# A minibinder on the helical face of an ESX-1 secretion-associated protein

A tyrosine, with its broad ring and polar tip, stands out among the leucines and valines of this mostly helical site. The target is an ESX-1 secretion-associated protein from Amycolatopsis, possibly a single domain of it, and the binder has 71 residues. All structures and outcomes here are computed, and none has been tested experimentally.

Target sequence: MVGYKVITSAVRAEGTKWRGFADTVGRVNPVVRNATLGPMAFFVGDPLTLATESFNASLLSDTYESLRSYVETALDGAVVEFDQIDDALQKTAQLYDLAEEVTEIDLKTIYGTAPR

Starting binder: MSKEQFKALKKAAYKIARGSGSRRELIEEAEKLAKKIGKNPEAGLIFVIVLMKKLSDEDIEVLAEVFKLLA

Predicted starting complex, target first:
């Protein structure tokens, strides 16, 4: 019985943490989406090494874009999952509150008539 | 990318992360994530360098936690 208040508070705090994660991911994901880099950004050297630099820059750009796109997609999914986790935790906390409230009513019904 | 260029990028990433546990953690988690999905760690390192230049320390702290959950 006493543990329900501590459990409910901890569950709500955890839900709030997950919602905070979702909010941050929502701010970060546009940055990830817009962090595209073309092959030109990966040219490190002078045009004198052009053939090798062009091939390496293109390969690195493709690899970078694959990772950027994977992370963007994962963050999109994470926003949904984090919101769902928060919702589930808030509902769980509500169920604990309801269970504690019902238990309190039952005890008052049984014992609350002692002075009456 | 050459081994020397990769070492220089890694040195630059940790220099940017100097004095910030969350940035250092983000580098480590990004390398784990790249290995998990079968991608070159070079791409993960470059991606983190780009993110650390564009994001606040607060956003990076939360992003590092998110990467732990994805890994």
């Amino acid at each position: 019985m006493v543990g329900y208040k501590v459990i409910t508070s901890a569950v709500r705090a955890e839900g709030t943490k997950w919602r905070g994660f979702a909010d941050t991911v929502g701010r970060v994901n546009p940055v990830v989406r817009n962090a595209t880099l073309g092959p030109m950004a990966f040219f490190v050297g002078d045009p004198l090494t052009l053939a090798t630099e062009s091939f390496n820059a293109s390969l690195l750009s493709d690899t970078y874009e694959s990772l950027r796109s994977y992370v963007e997609t994962a963050l999109d999914g994470a926003v949904v999952e984090f919101d769902q986790i928060d919702d589930a935790l808030q509902k769980t906390a509500q169920l604990y509150d309801l269970a504690e409230e019902v238990t309190e009513i039952d005890l008052k019904t049984i014992y609350g008539t002692a002075p009456r | 990318m050459s081994k020397e260029q990769f070492k220089a990028l890694k040195k630059a990433a940790y220099k940017i992360a100097r004095g910030s546990g969350s940035r250092r953690e983000l580098i480590e988690e990004a390398e784990k994530l790249a290995k998990k999905i079968g991608k070159n760690p070079e791409a993960g390192l470059i991606f983190v360098i780009v993110l650390m230049k564009k994001l606040s320390d607060e956003d990076i702290e939360v992003l590092a936690e998110v990467f732990k959950l994805l890994a």

That tyrosine is target Y64, which faces binder helix 3. Binder helix 2 meets target Y70, while helix 4 runs past target T24, R27 and V28. Every substitution is in the binder, and each step is compared with the reference, the best design so far.

## The edges of the site: target T63 and R27

Problem 1. Binder Q5 grazes target V44, K39 grazes target S66, and D59 lies against target T24 and V28, forming a salt bridge with R27. How would the affinity of Q5R/K39I/D59E compare with the starting design's?

Solution. It is predicted to be higher, and this becomes the reference. R5 remains peripheral and E59 keeps the aspartate's contacts, while I39 settles against target T63 and L67. Binder E58 also gains a hydrogen bond to target T24. The added nonpolar packing may help, but no substitution is tested alone.

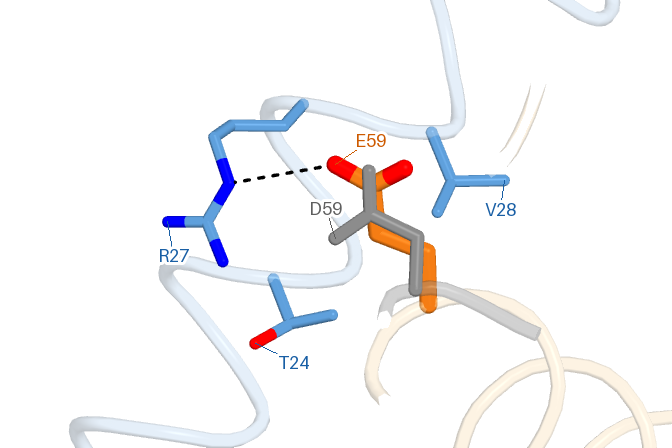
D59E beside target T24, R27 and V28, with the old side chain in gray, the new one in orange and target residues in blue. Here and below, any dashes link polar atoms that lie close in one sampled model; some don't hold up in repeat predictions, and the text doesn't count them.

Problem 2. Binder I39 rests on target T63 and L67, and L55 on target V28 and V31. Is I39V/L55I predicted to bind more strongly?

Solution. No, it appears comparable, so the reference stays. The shorter V39 keeps T63 but loses L67, and I55 touches the same valines as before. Both loop positions seem to tolerate a modest change of nonpolar shape.

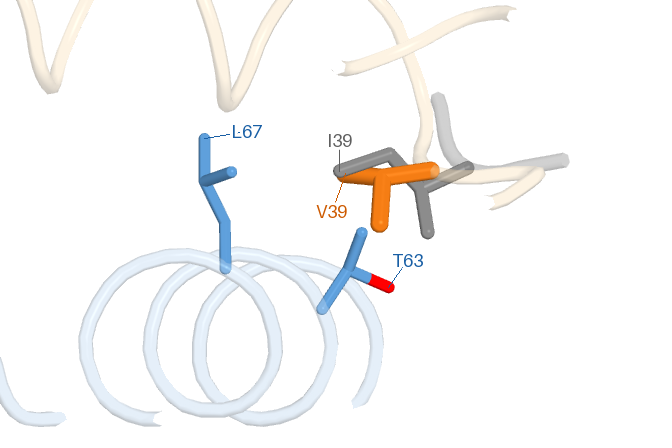
I39V with target T63 and L67.

Problem 3. Binder N40 skims target L60 and T63, E42 touches target L60, E59 pairs with target R27, and L70 rests on target A74. Is N40E/E42I/E59R/L70I a help, a hindrance or neither?

Solution. A hindrance to predicted binding, so it is dropped. E40 and I42 hardly reach the target, and I70 keeps A74. R59 brings a positive charge close to R27, and binder E58 loses its bonds to target T24 and R27. Repulsion is a plausible cause, though the other substitutions may contribute.

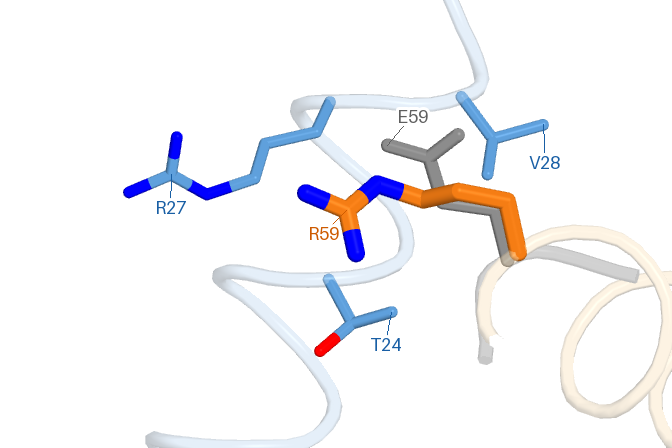
E59R with target T24, R27 and V28.

## Helix 3 and the loop before it

Problem 4. Binder I39 touches target T63 and L67, F47 nestles among target V32, Y64, L67, R68 and V71, and L51 meets target V32. Is I39L/F47Y/L51M likely to hurt the interaction?

Solution. Yes, predicted binding is far weaker, and the variant is discarded. No reliable bound arrangement emerges, so there are no new contacts to inspect. One possibility is that the hydroxyl of Y47 fits poorly in these enclosed, largely nonpolar surroundings.

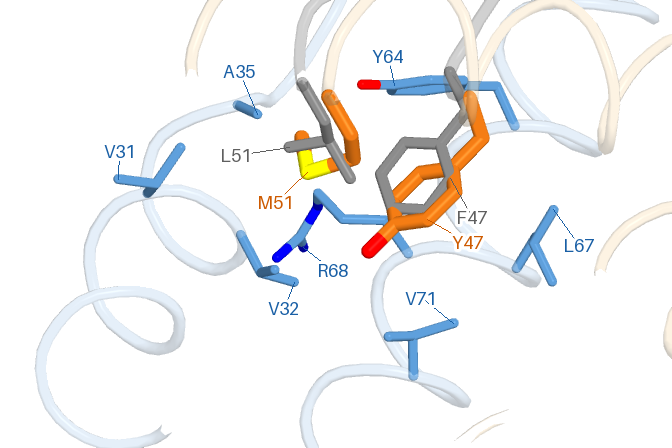
F47Y and L51M at the site lined by target V32, Y64, L67, R68 and V71.

Problem 5. Binder N40 only brushes target L60 and T63, and I49 has no consistent target contact. What is the predicted effect of N40K/I49M on binding?

Solution. Neutral, and the reference is unchanged. K40 brushes target L59 and T63, while M49 stays out of the interface. Both positions are probably too peripheral for these changes to matter.

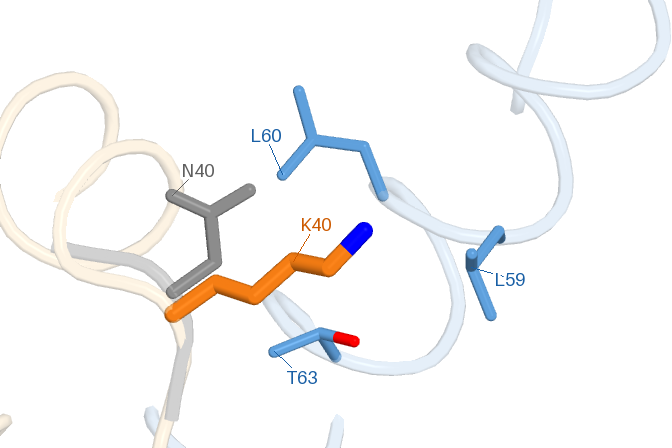
N40K with target L59, L60 and T63.

Problem 6. Binder R5 grazes target V44, and L51 sits against target V32. Imagine a binder differing only by R5K/L51W: how would its affinity compare?

Solution. It is predicted to be far lower, and neither substitution is kept. The complex cannot be modelled with confidence. R5K is a conservative change at the margin, so the likelier explanation is that tryptophan is too bulky for the space beside V32.

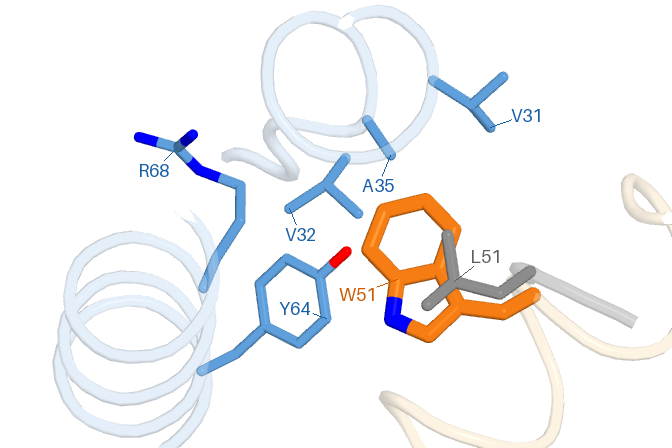
L51W at the site around target V31, V32, A35, Y64 and R68.

## Helix 4 and its neighbours

Problem 7. Binder N40 lies near target L60 and T63, E59 forms its salt bridge with target R27, and L70 touches target A74. Is N40K/E59R/L70V predicted to bind more strongly?

Solution. No, it appears to bind far more weakly, with no dependable placement on the target, and is rejected. N40K is tolerated in step 5, which points toward the other substitutions. R59 could again repel R27, and the smaller V70 might give up packing.

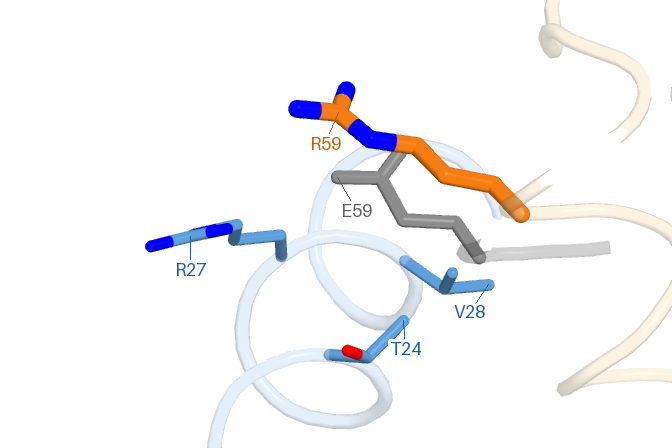
E59R at the position facing target T24, R27 and V28.

Problem 8. Binder L33 touches target Y70, L51 target V32, E59 target T24, R27 and V28, and L70 target A74. What is the verdict on L33M/L51M/E59F/L70Y: help, hindrance or neither?

Solution. Neither, in the prediction, so the reference stands. M33 adds target L67 and V71, M51 adds target V31, and Y70 moves to target A78, E81 and F82. F59 lies against T24, R27 and V28, but the salt bridges from binder positions 58 and 59 disappear. Broader packing may offset the lost polar contacts.

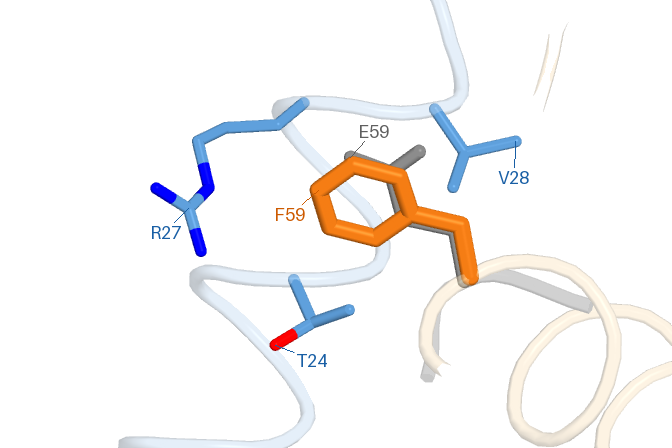
E59F with target T24, R27 and V28.

Problem 9. Binder I39 lies on target T63 and L67, L63 on target L75, and L70 on target A74. Should we expect I39H/L63I/L70P to hurt the interaction?

Solution. Yes, binding is predicted to weaken, and the set is not kept. H39 and P70 hold no lasting target contact, and I63 shifts to target V28. Binder F47 and L51 both lose target V32. Histidine may suit the nonpolar patch poorly, and proline may disturb the end of helix 4.

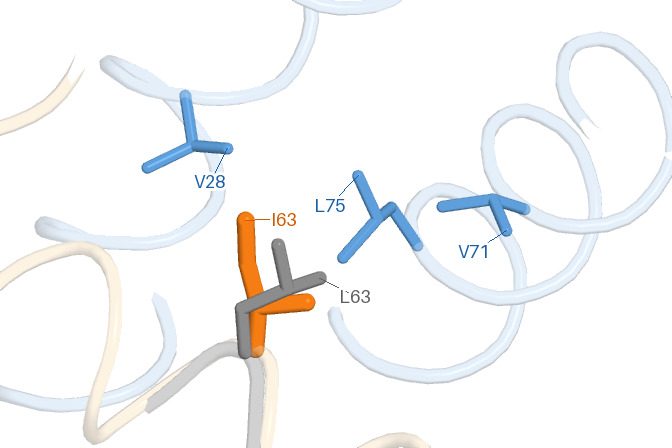
L63I with target V28, V71 and L75.

## Around target Y64 and T24

Problem 10. Binder K10 makes no regular target contact, A43 touches target T63 and Y64, V50 just reaches target A35, L37 and Y64, and V66 meets target L75. How does K10R/A43I/V50I/V66I affect predicted binding?

Solution. Positively, making this the new reference. R10 stays clear of the target, and I43 and I66 keep their predecessors' partners. I50 now sits firmly against L37 and Y64. Larger nonpolar side chains probably fill space better, although a few contacts elsewhere are lost and the credit cannot be divided.

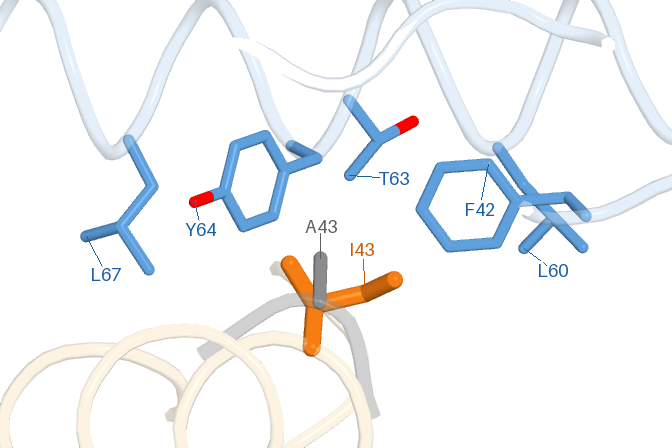
A43I with target F42, L60, T63, Y64 and L67.

Problem 11. Binder E58 makes a hydrogen bond with target T24 and a salt bridge with R27, while F67 rests on target V71. How would the affinity of E58Q/F67Y compare?

Solution. It is predicted to be roughly unchanged, so the reference remains. Q58 keeps the hydrogen bond without the salt bridge, and Y67 still touches V71. The charge at 58 seems dispensable, perhaps because binder E59 is also there to pair with R27.

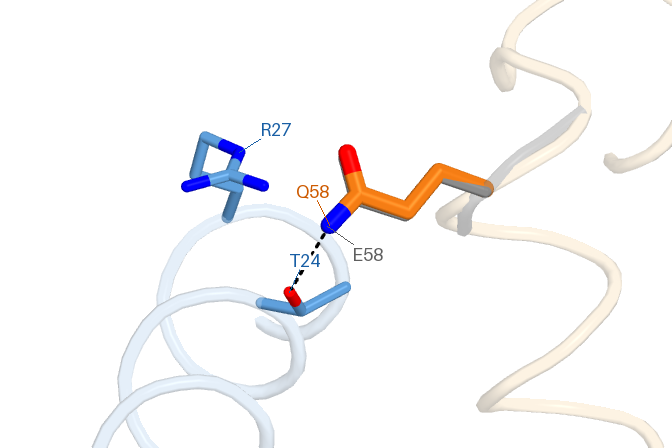
E58Q with target T24 and R27.

Problem 12. Binder I43 touches target T63 and Y64, and F47 contacts target V32, Y64, L67, R68 and V71. Is I43N/F47H predicted to bind more strongly?

Solution. No, it appears to bind much more weakly and is set aside. N43 retains only Y64. H47 forms a hydrogen bond with Y64 and still touches R68, but loses V32, L67 and V71. The new bond probably cannot repay the lost hydrophobic packing and the cost of taking polar groups out of water.

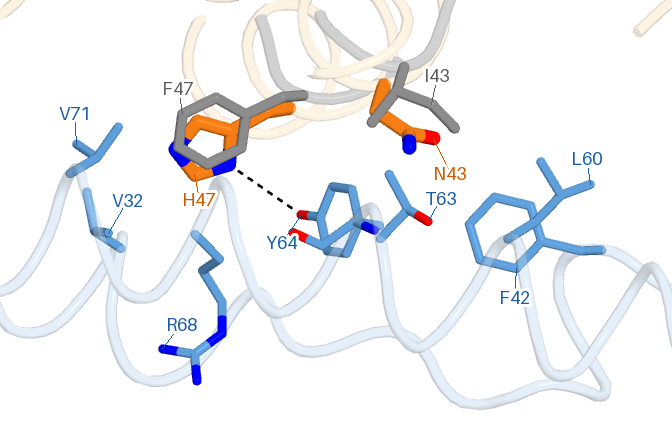
F47H and I43N among target V32, F42, T63, Y64, R68 and V71.

## The binder's loops and flanks

Problem 13. Binder I39 covers target T63 and L67, and L55 covers target V28 and V31. Is I39V/L55H a help, a hindrance or neither?

Solution. A major hindrance to predicted binding, so it goes no further. No trustworthy complex is obtained. Since I39V is tolerated in step 2, on an earlier reference, L55H is the main suspect: a polar ring is likely a poor partner for the valines.

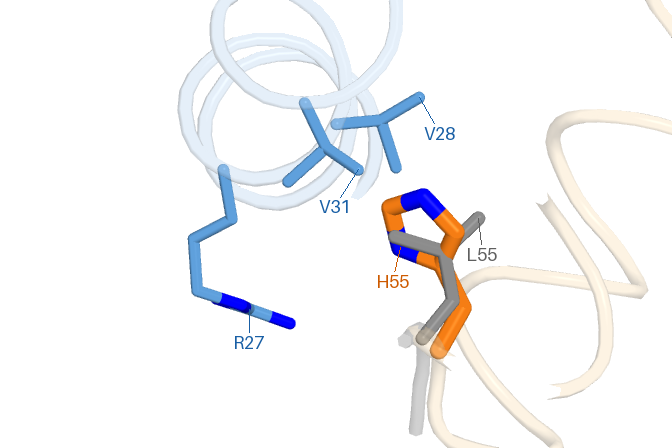
L55H at the site beside target R27, V28 and V31.

Problem 14. Binder I37 leans on target Y70, and E59 touches target T24 and V28 while pairing with R27. Is I37V/E59W likely to hurt the interaction?

Solution. Yes, predicted binding falls sharply, and the reference is retained. V37 scarcely reaches Y70. W59 lies on T24, R27 and V28 without a salt bridge, and binder E58 loses its polar contacts too. Step 8 tolerates similar polar losses, so the greater bulk of tryptophan or the thinner packing at 37 may make the difference.

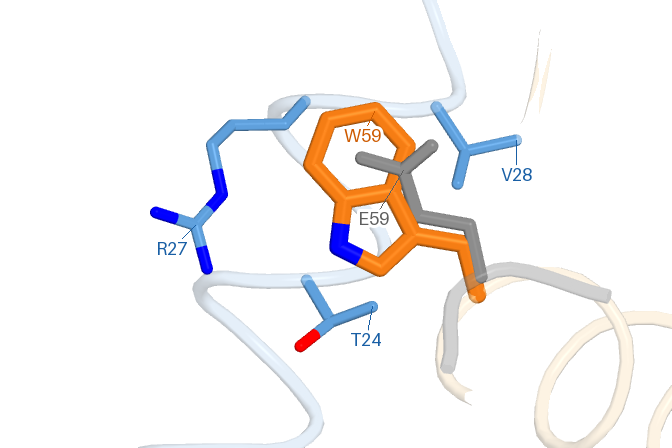
E59W with target T24, R27 and V28.

## The central pocket and helix 4

Problem 15. Binder F47 sits among target V32, Y64, L67, R68 and V71, while E65 has no stable target contact. What is the predicted effect of F47L/E65M?

Solution. Positive, and both substitutions enter the reference. L47 keeps Y64, L67 and R68 but releases the valines. M65 reaches target F21 and F82, binder I66 adds target A78 and F82, and binder I43 adds target L67. Flexible, nonpolar methionine plausibly suits the aromatic patch, though L47 may also let the helices settle closer.

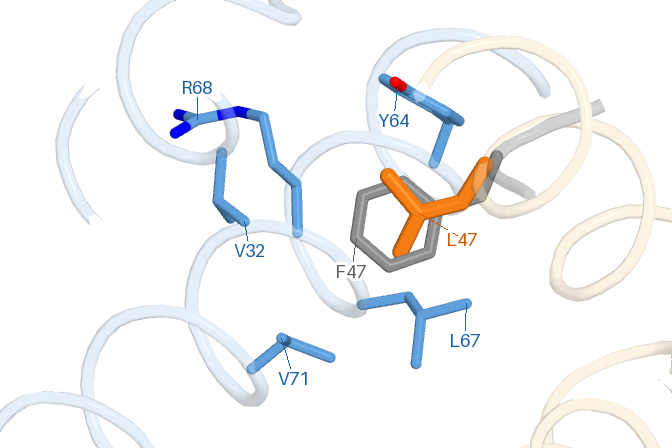
F47L with target V32, Y64, L67, R68 and V71.

Problem 16. Binder E28 is away from the interface, L47 touches target Y64, L67 and R68, and M65 touches target F21 and F82. How would the affinity of E28D/L47V/M65E compare?

Solution. It is predicted to be much lower, with no credible bound structure, so the variant is dropped. M65E presumably gives up the aromatic contacts, but earlier references form confident complexes with E65. Valine may therefore be too short at 47, although D28 could also affect the binder's helix.

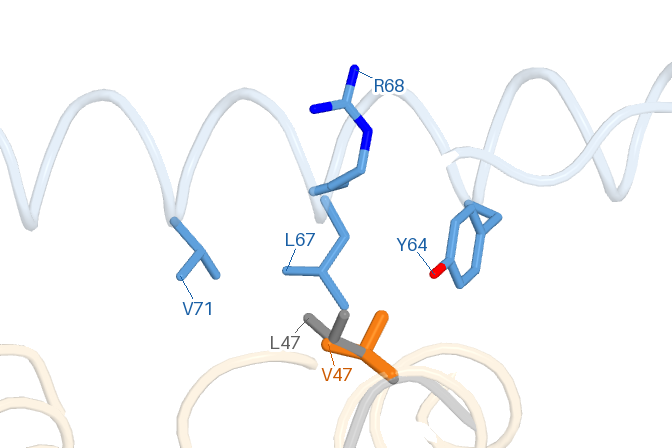
L47V at the pocket formed by target Y64, L67, R68 and V71.

Problem 17. Binder I43 contacts target T63, Y64 and L67, E58 bonds with target T24 and R27, and F67 touches target V71. Is I43V/E58Q/F67Y predicted to bind more strongly?

Solution. No, it appears comparable, and the reference holds. V43 loses L67, Q58 only skims T24 and R27, and Y67 keeps V71. As in step 11, positions 58 and 67 seem forgiving, and valine apparently preserves enough packing at 43.

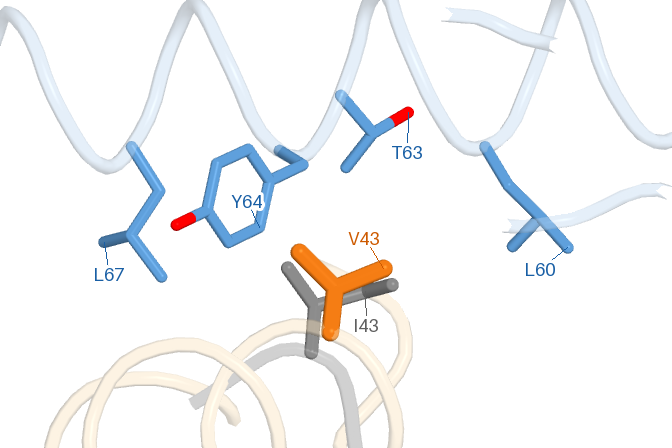
I43V with target L60, T63, Y64 and L67.

## The whole interface

The best design combines the substitutions from steps 1, 10 and 15. It is predicted to bind far better than the starting binder, with a confidently modelled interface.

Final binder: MSKERFKALRKAAYKIARGSGSRRELIEEAEKLAKKIGINPEIGLILVIILMKKLSDEEIEVLAMIFKLLA

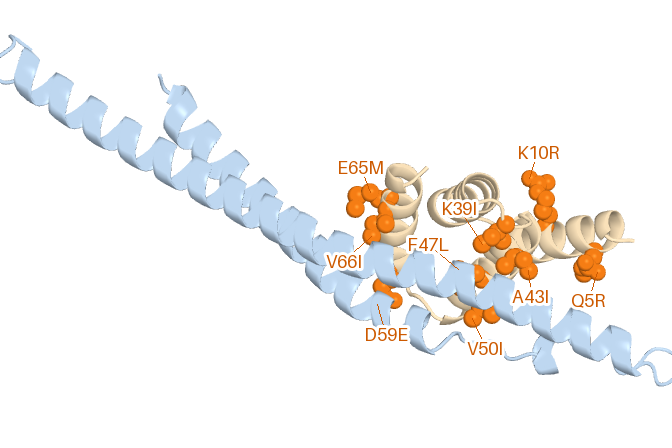
The final complex, with the target in pale blue, the binder in pale orange and side chains that differ from the start as orange spheres.

The predictions favor a continuous nonpolar surface on the binder. I39, I43, I46, L47 and I50 cover the target region around T63, Y64 and L67, with leucine or phenylalanine suitable at 47. Binder 51 and 55 need medium-sized hydrophobic side chains against target V28, V31 and V32, while L33 and I37 cover target Y70. On helix 4, M65 and I66 extend the packing to target F21, L75 and F82. An acidic residue at binder 59 complements target R27, although phenylalanine is tolerated in one combination and the charge at 58 appears optional.

Because the substitutions come in groups, the cautions are inferences. The predictions favor avoiding polar side chains at binder 39, 43, 47 and 55, valine at 47, tryptophan at 51 or 59, proline at 70, and arginine at 59 opposite target R27.